Client: A phenylalanine in a loop near the target's N terminus sits among residues from both chains of my antibody Fv. The target is a RelE/ParE family toxin from a Bacillaceae type II toxin-antitoxin system.

The target sequence is: MAKKLFKLPFTQHVVHTQEVDDELSTITSKDSQNDFAEIIKDLDDFGTDMDFHRSKKQIKSLREGWWEIRVKQGGVYWRILFRKISRKKHPAEYGLVYMFRKKQNQITQKEWNKANKIAKREGWL

The starting Fv is: VH: EVKLLESGPGLVAPSESLSITCTISGFSDTEYTVSWIRQPPGKGLEWLGVILEHNFKYFNSLFKSRLSITRDNSKSQVFLEMDSLQTDDTAMYYCAKLNDDDVMLYWGQGTSVTVSS VL: EIVMTQSPKFMSTSIGDRVNITCKATQNIENSVTWYQQKPGQSPQALIFLATQRSTGVPARFTGSGSGTDFTLTINNVKSEDLADYFCLQNYNFRNTFGSGTKLEIK

A model of the two together, with the target as the first chain:
């Protein structure tokens, strides 16, 4: 597996992992694609500024430096776990670590284990 | 060497539809971003839309729902479709591929489309 | 929508002169401006990206400056081959916008 990081075109402050890139490729409906692209762009533009994100409730702080993007579409609840990443050189400030379909009320231990493994691999813990 | 070539109908009657194919060669990645641009005779460049990796799409709002962009990765082709053509849609139509810095670095030579009775 | 207001529309200049072409965005777009050159009968070519970075092979007499809302393309020591139309583009968001263009003529 390559250690390559990815970014959505026309963004400068958000990168994502191969695992997130692969999962984004499974999103086929136009409305779902727009929802993901727009919230990633909002993160790129505004970071975790909760004054901006308050009304949409699509960005949430979690424990231990974890954050989530929340997307609901077609009765499916999606999550992207991300971290603020410290970079001495511009441009990226946020790393999207792991994307999944939420099947239960809480993020499962399996999902946390996967996210932590990926974040450790990238040096984002 | 990355090359792009637009192929279109040349002449189209008013109210009919336009279909242009952008064929890309000299490139091995399976994920790439293509923009479409047009230029009416003697006028400036007009951005029409983009298809991103993962087939995310965005269009110039002035064209509303007249535009469609699709891709066939097995053939390295991107397609532009435009409905309800009028004479002011007469232009040179270009496709361009982005590099990693979001620059339209690779352009086709363009294909001329004339909308006339 | 982000509008790019480009000026001047036309410029007539002499070999050796210095030329400034400006673009103003309707909102802060950081450094997300690319400048394109289009010679007669040719497709556009990228000159400057990220407001200030020269594309590979672009002569040093082409420079870009600015950030935020105000951007400038400067051509120093104009040469006959610089006869072209010049366009700025904002690529800050998914829906890009070109400036209206500047036609540069050489006396």

Consultant: That is F10. Numbering runs sequentially along each chain, with H: marking heavy-chain residues, L: light-chain residues, and no prefix for the target. Every structure and binding outcome here is computed rather than measured.

Client: In CDR-H2, H:H54 hydrogen-bonds to D21, rests against L24 and S25, and bonds through its backbone to Q33. Would H:H54→N make the Fv bind any differently?

Consultant: Yes, far more weakly, by prediction. No reliable binding arrangement emerges, so there are no new contacts to read. In this setting, the smaller amide may not replace the ring's contact with the helix.

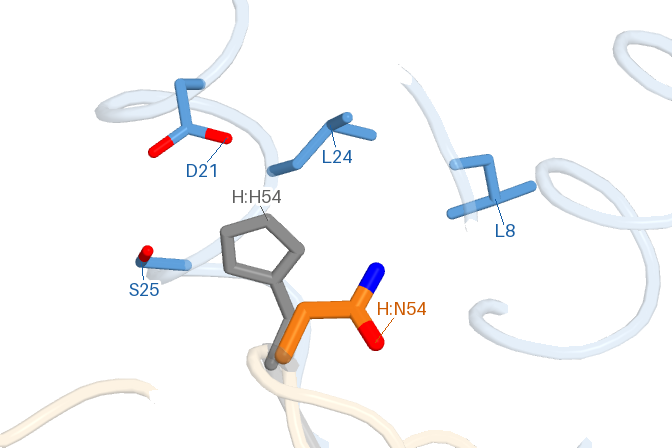
H:H54→N overlaid on the starting pose near L8, D21, L24 and S25, with the old side chain gray, the new one orange and target residues blue. These views use one predicted model apiece and draw its polar contacts as dashes; the discussion ignores those that don't recur across predictions.

Client: L:S32 in CDR-L1 hydrogen-bonds to Q12, and L:N96 in CDR-L3 touches F10. Suppose H:H54→N/L:S32→H/L:N96→P is introduced. What happens?

Consultant: Binding likely improves, making this the current lead. H:N54 hydrogen-bonds to D21's side chain and backbone, L:H32 both bonds to Q12 and leans on it, and L:P96 stays against F10. The pose shifts, bringing H:W47 to F10, H:F56 to L24 and H:Y58 to the backbone of P9, while H:E31 moves clear of the like-charged D21. The light-chain changes may support a pose that suits asparagine, but their separate contributions are unknown.

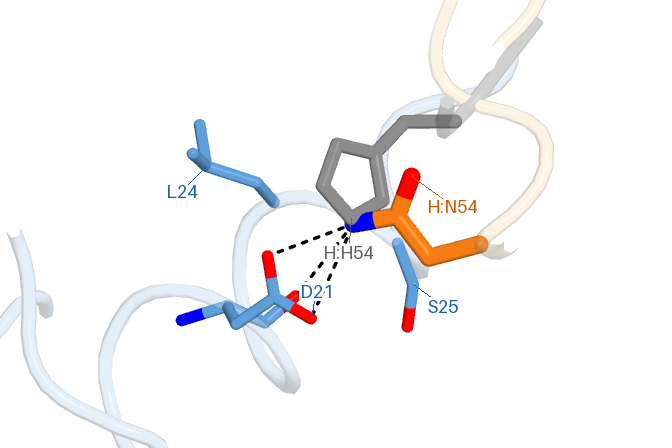
H:H54→N with D21, L24 and S25.

Client: H:L52 lies against P9, while L:H32 and L:Y92 both touch and hydrogen-bond to Q12. What happens with H:L52→P/L:H32→S/L:Y92→F?

Consultant: Binding probably deteriorates sharply. H:P52 still meets P9 and L:F92 makes backbone bonds to Q12 and K41, but L:S32 hardly reaches Q12, and L:F94 loses its backbone bond with F10. A looser hold on this target loop could be responsible, though no single change can be blamed.

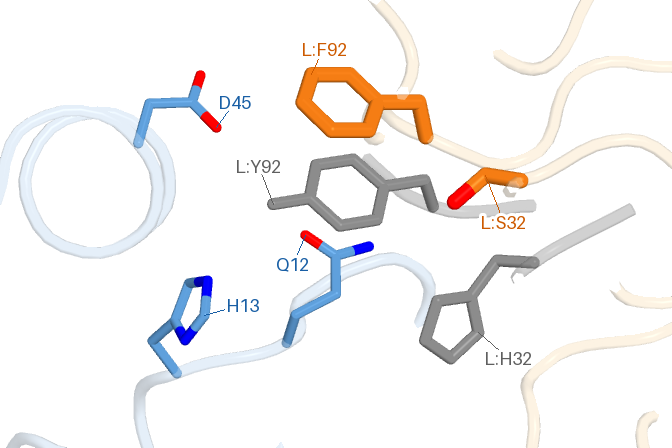
L:Y92→F and L:H32→S with Q12, H13 and D45.

Client: L:Y92 rests on Q12 and bonds to it through its backbone. Is L:Y92→H enhancing, neutral or detrimental for predicted affinity?

Consultant: Detrimental, in the prediction. Histidine keeps both interactions, so the contacts don't explain the loss. Its smaller, more polar ring may cover the surface less well.

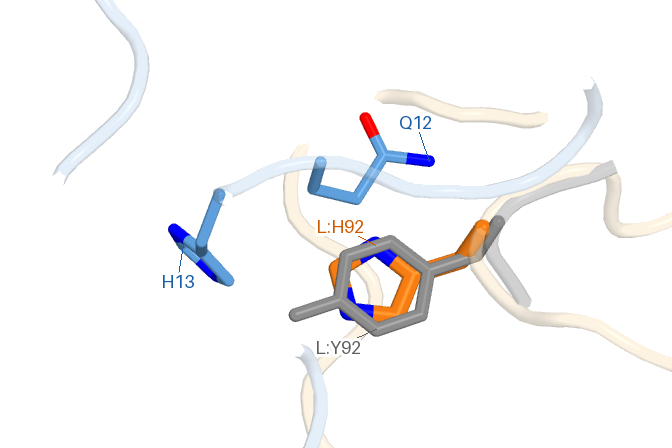
L:Y92→H with Q12 and H13.

Client: H:F56 nestles among L8, L24, Q33, F36 and A37. Would H:F56→P bind differently from the current lead?

Consultant: Yes, it is expected to bind far more weakly, and the Fv finds no dependable placement. Proline presumably cannot fill this largely hydrophobic pocket, and it may also distort CDR-H2.

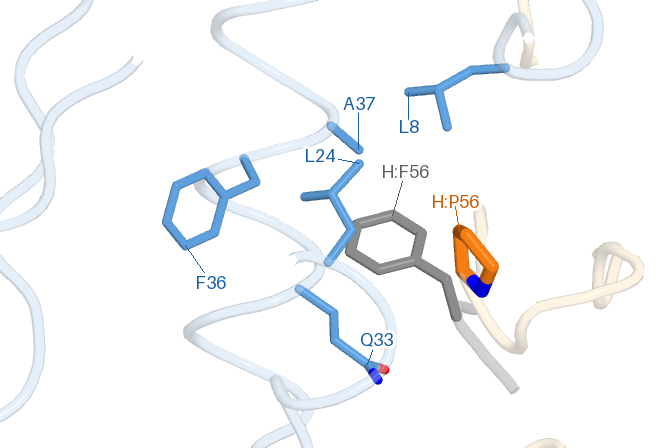
H:F56→P overlaid on the lead's pose near L8, L24, Q33, F36 and A37.

Client: Beside that phenylalanine, H:K57 touches Q33. L:F94 lies against K41 and shares a backbone hydrogen bond with F10. Suppose the Fv carries H:F56→G/H:K57→E/L:F94→I?

Consultant: Binding would probably weaken greatly, and the modelled complex is too uncertain to interpret. Glycine would leave the pocket empty, a plausible cause, but the charge reversal and the loss of the light-chain ring could also contribute.

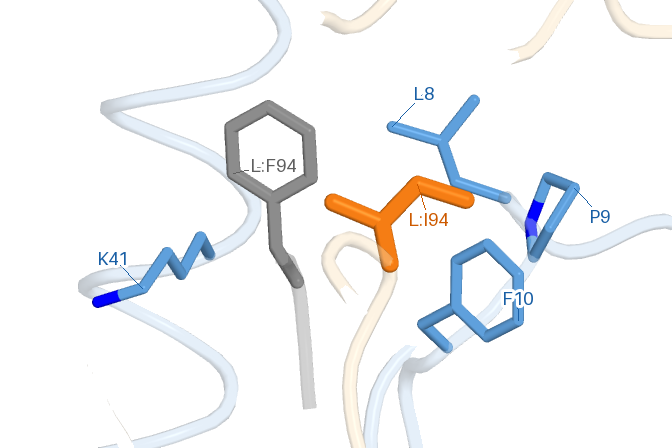
L:F94→I overlaid on the lead's pose near L8, P9, F10 and K41.

Client: Back at L:Y92, against Q12, what happens to binding with L:Y92→R?

Consultant: It probably deteriorates. Arginine keeps the Q12 interactions and adds salt bridges to D44 and D45, while H:K64 pairs with D31. Such charge pairs may not repay the cost of shedding water and ordering a flexible side chain. Together with the histidine result, this suggests the position prefers tyrosine's broad ring.

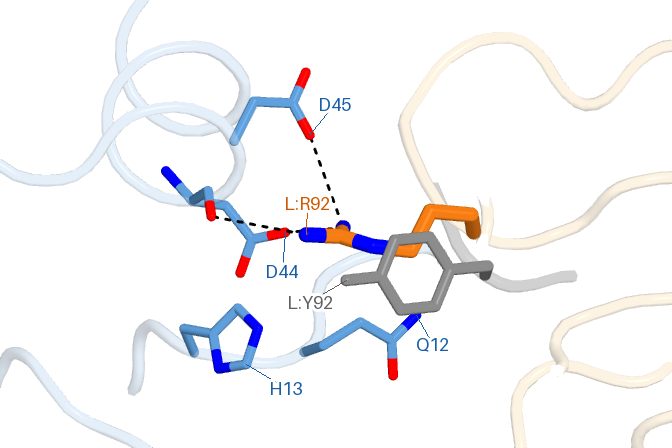
L:Y92→R with Q12, H13, D44 and D45.

Client: H:K57 in CDR-H2 lies against Q33. How would you classify H:K57→A?

Consultant: As enhancing for predicted affinity, so it joins the current lead. Alanine only grazes Q33, and H:K64 gains a salt bridge with E38. Perhaps removing a long, charged side chain lets the neighbouring residues settle more comfortably against the helix.

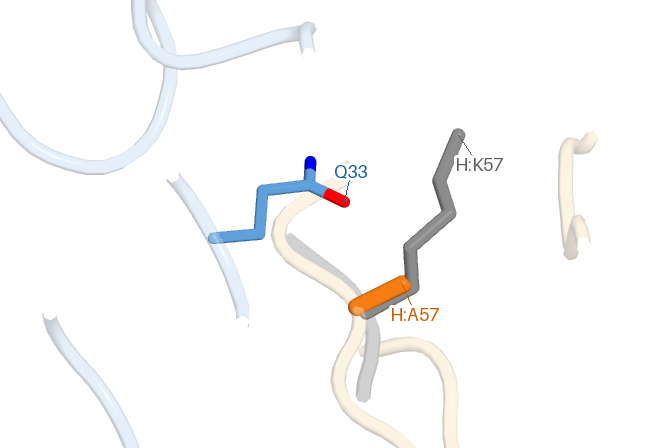
H:K57→A with Q33.

Client: L:N93 in CDR-L3 hydrogen-bonds to D45. Would L:N93→S make any difference?

Consultant: Essentially none is predicted, so the lead keeps asparagine. Serine makes the same bond, suggesting either small polar residue serves. L:F94 gains contact with T11 and A37, while the H:K64 salt bridge to E38 and a backbone bond from H:L67 to K30 disappear, so neither appears indispensable.

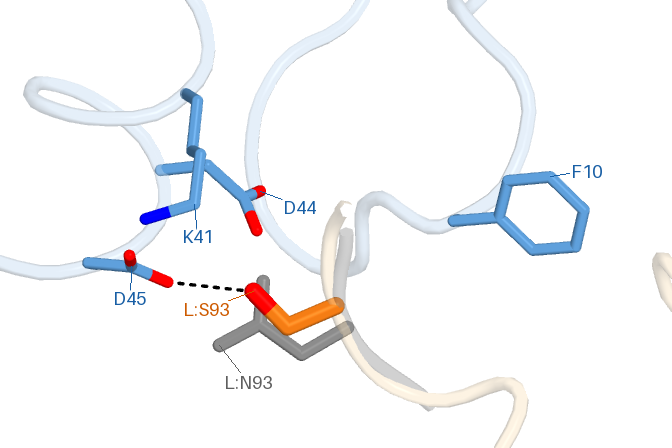
L:N93→S with F10, K41, D44 and D45.

Client: Suppose H:F56→V is introduced at the pocket lined by L8, L24, Q33, F36 and A37?

Consultant: Binding would probably weaken a great deal. Valine touches only S25 and Q33, and the pose shifts. H:W47 leaves F10, H:N54 loses its bond to D21's backbone, and H:N55 loses its backbone bond to Q33. Being hydrophobic seems insufficient without the reach to fill the pocket.

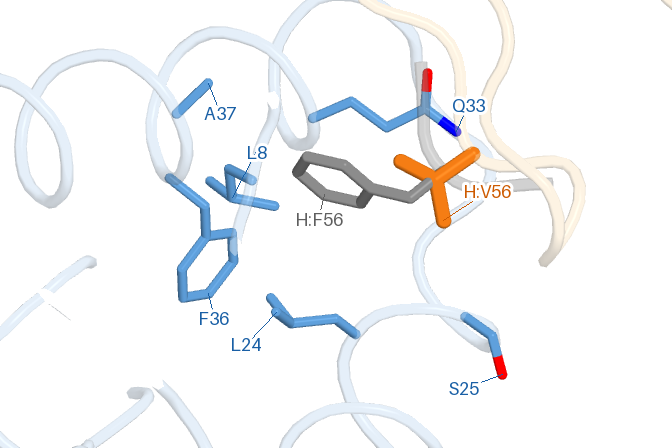
H:F56→V with L8, L24, S25, Q33, F36 and A37.

Client: H:D102 in CDR-H3 forms a salt bridge with K7, touches P9 and F10, and hydrogen-bonds to F10's backbone. What happens with H:D102→V?

Consultant: Binding probably deteriorates severely. Valine scarcely meets K7 or F10. H:D101 picks up a backbone bond with F10, but L:F94 loses its own. The carboxylate apparently does two jobs that a hydrocarbon cannot: pairing with lysine and satisfying the loop's backbone.

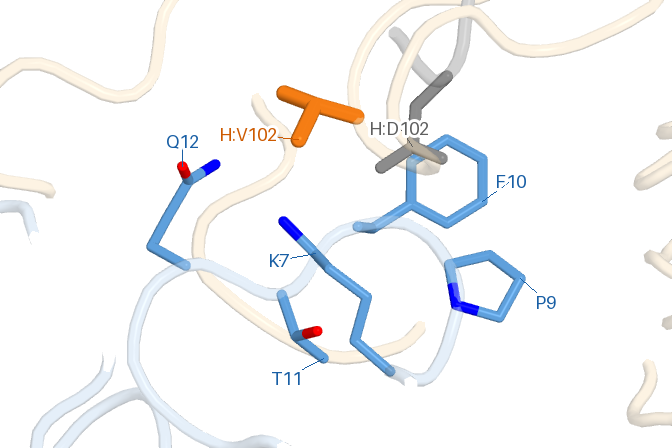
H:D102→V with K7, P9, F10, T11 and Q12.

Client: H:S35 in CDR-H1 just brushes F10. Is H:S35→I enhancing, neutral or detrimental?

Consultant: Detrimental to computed affinity. Isoleucine does make fuller contact with F10, and H:E31 gains a salt bridge to K4, but the bonds from H:S65 to K30 and from L:N93 to D45 are lost. The branched side chain may crowd an already well-filled space.

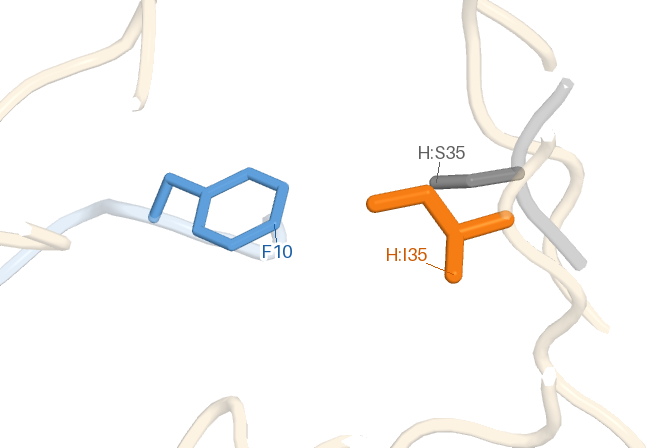
H:S35→I with F10.

Client: H:T33 is in faint contact with P9, H:N55 bonds through its backbone to Q33, and H:F56 occupies its pocket. Would H:T33→I/H:N55→D/H:F56→I bind any differently?

Consultant: Yes, far more weakly in the prediction, with no trustworthy pose. Isoleucine may fit the pocket poorly, as valine seems to, but the accompanying changes prevent a firm assignment.

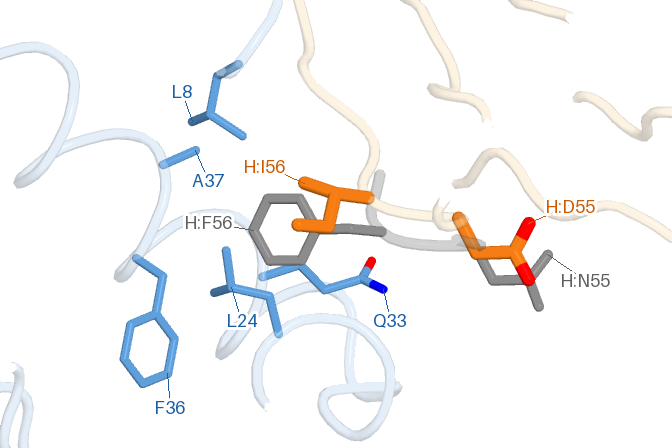
H:F56→I and H:N55→D overlaid on the lead's pose near L8, L24, Q33, F36 and A37.

Client: H:E53 in CDR-H2 has no lasting target contact in the current lead. Suppose H:E53→P is introduced?

Consultant: Binding likely improves, and this becomes the current lead. Proline makes no lasting contact either, and the only gain is L:F94 touching E38, so contacts explain little. Proline may steady the loop carrying H:N54 and H:F56, or removing a negative charge may help near the D21 helix.

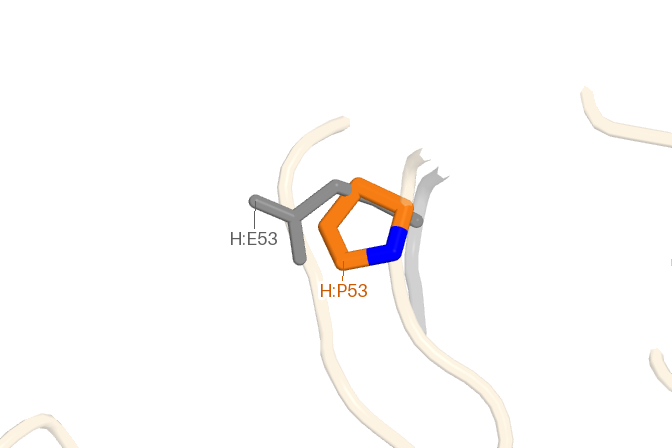
H:E53→P, with no target residue near enough to be drawn.

Client: H:V34 has no persistent target contact, L:Y92 rests on Q12, and L:N93 now only skims F10, K41 and D45. What happens with H:V34→I/L:Y92→H/L:N93→S?

Consultant: Binding probably stays level, so none of these is carried forward. H:I34 stays clear of the target, L:H92 keeps the Q12 interactions, and L:S93 skims only F10. The earlier penalty for histidine may be offset by the other changes or the newer lead, but the contacts don't show how.

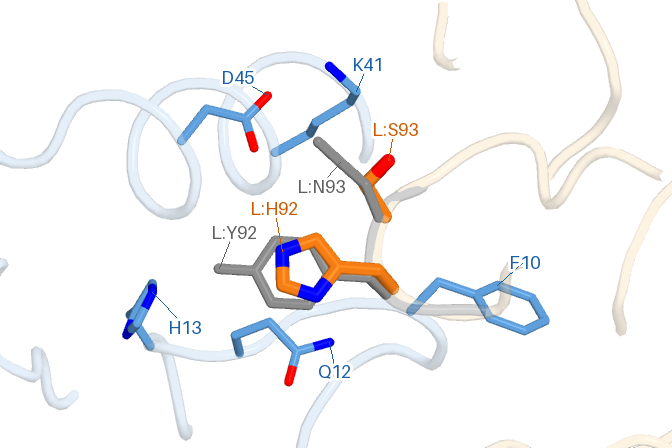
L:Y92→H and L:N93→S with F10, Q12, H13, K41 and D45.

Client: With H:F56 still against L8, L24, Q33, F36 and A37, how would you classify H:F56→M?

Consultant: As detrimental to predicted affinity, though less so than valine or proline in their backgrounds. Methionine reaches the same residues, yet H:N54 loses its bond to D21's backbone, and H:F59 and H:K64 lose interactions with N34. A flexible chain may fill the pocket without bracing its surroundings as a rigid ring does.

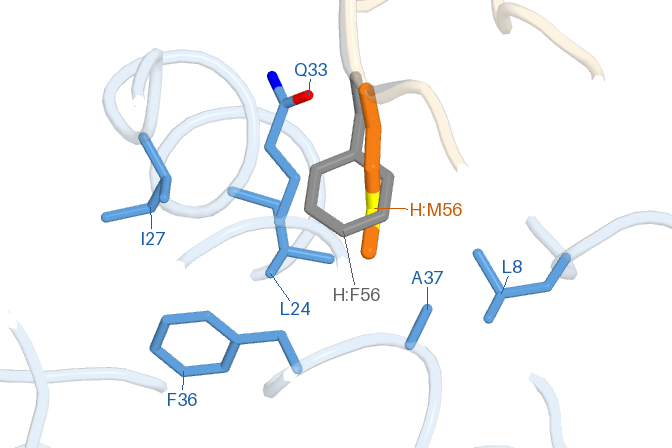
H:F56→M with L8, L24, I27, Q33, F36 and A37.

Client: Which design comes out best overall?

Consultant: The one carrying H:E53→P/H:H54→N/H:K57→A/L:S32→H/L:N96→P. It is predicted to bind far better than the start, with a confidently modelled interface.

Its sequence is: VH: EVKLLESGPGLVAPSESLSITCTISGFSDTEYTVSWIRQPPGKGLEWLGVILPNNFAYFNSLFKSRLSITRDNSKSQVFLEMDSLQTDDTAMYYCAKLNDDDVMLYWGQGTSVTVSS VL: EIVMTQSPKFMSTSIGDRVNITCKATQNIENHVTWYQQKPGQSPQALIFLATQRSTGVPARFTGSGSGTDFTLTINNVKSEDLADYFCLQNYNFRPTFGSGTKLEIK

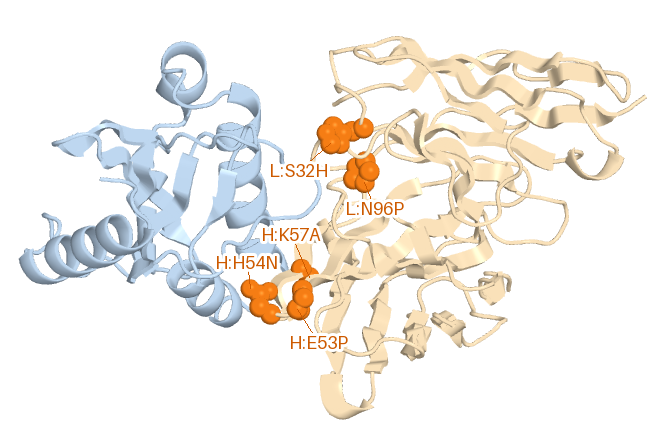
The whole final complex, with the target pale blue, the binder pale orange and side chains that differ from the start as orange spheres.

Client: So what does this target want from a binder?

Consultant: The predictions favor a firm hold on the loop from K7 to Q12 and on the neighbouring helices. They favor a large aromatic ring at H:F56 for the pocket around L8, L24 and F36, and a carboxylate at H:D102 for K7 and the F10 backbone. F10 itself is enclosed by H:W47, H:L98, L:N91 and L:P96, with L:F94 bonding to its backbone. The rings of L:H32 and L:Y92 cover Q12, and H:N54 supplies hydrogen bonds to D21, though it is favored only in company with the light-chain changes. Within CDR-H2, rigid H:P53 and small H:A57 help despite little direct contact.

The predictions argue against shorter or more flexible replacements for H:F56, a hydrophobic replacement for H:D102, extra bulk at H:S35, and trading L:Y92 for arginine's salt bridges. Added contacts alone do not ensure stronger predicted binding.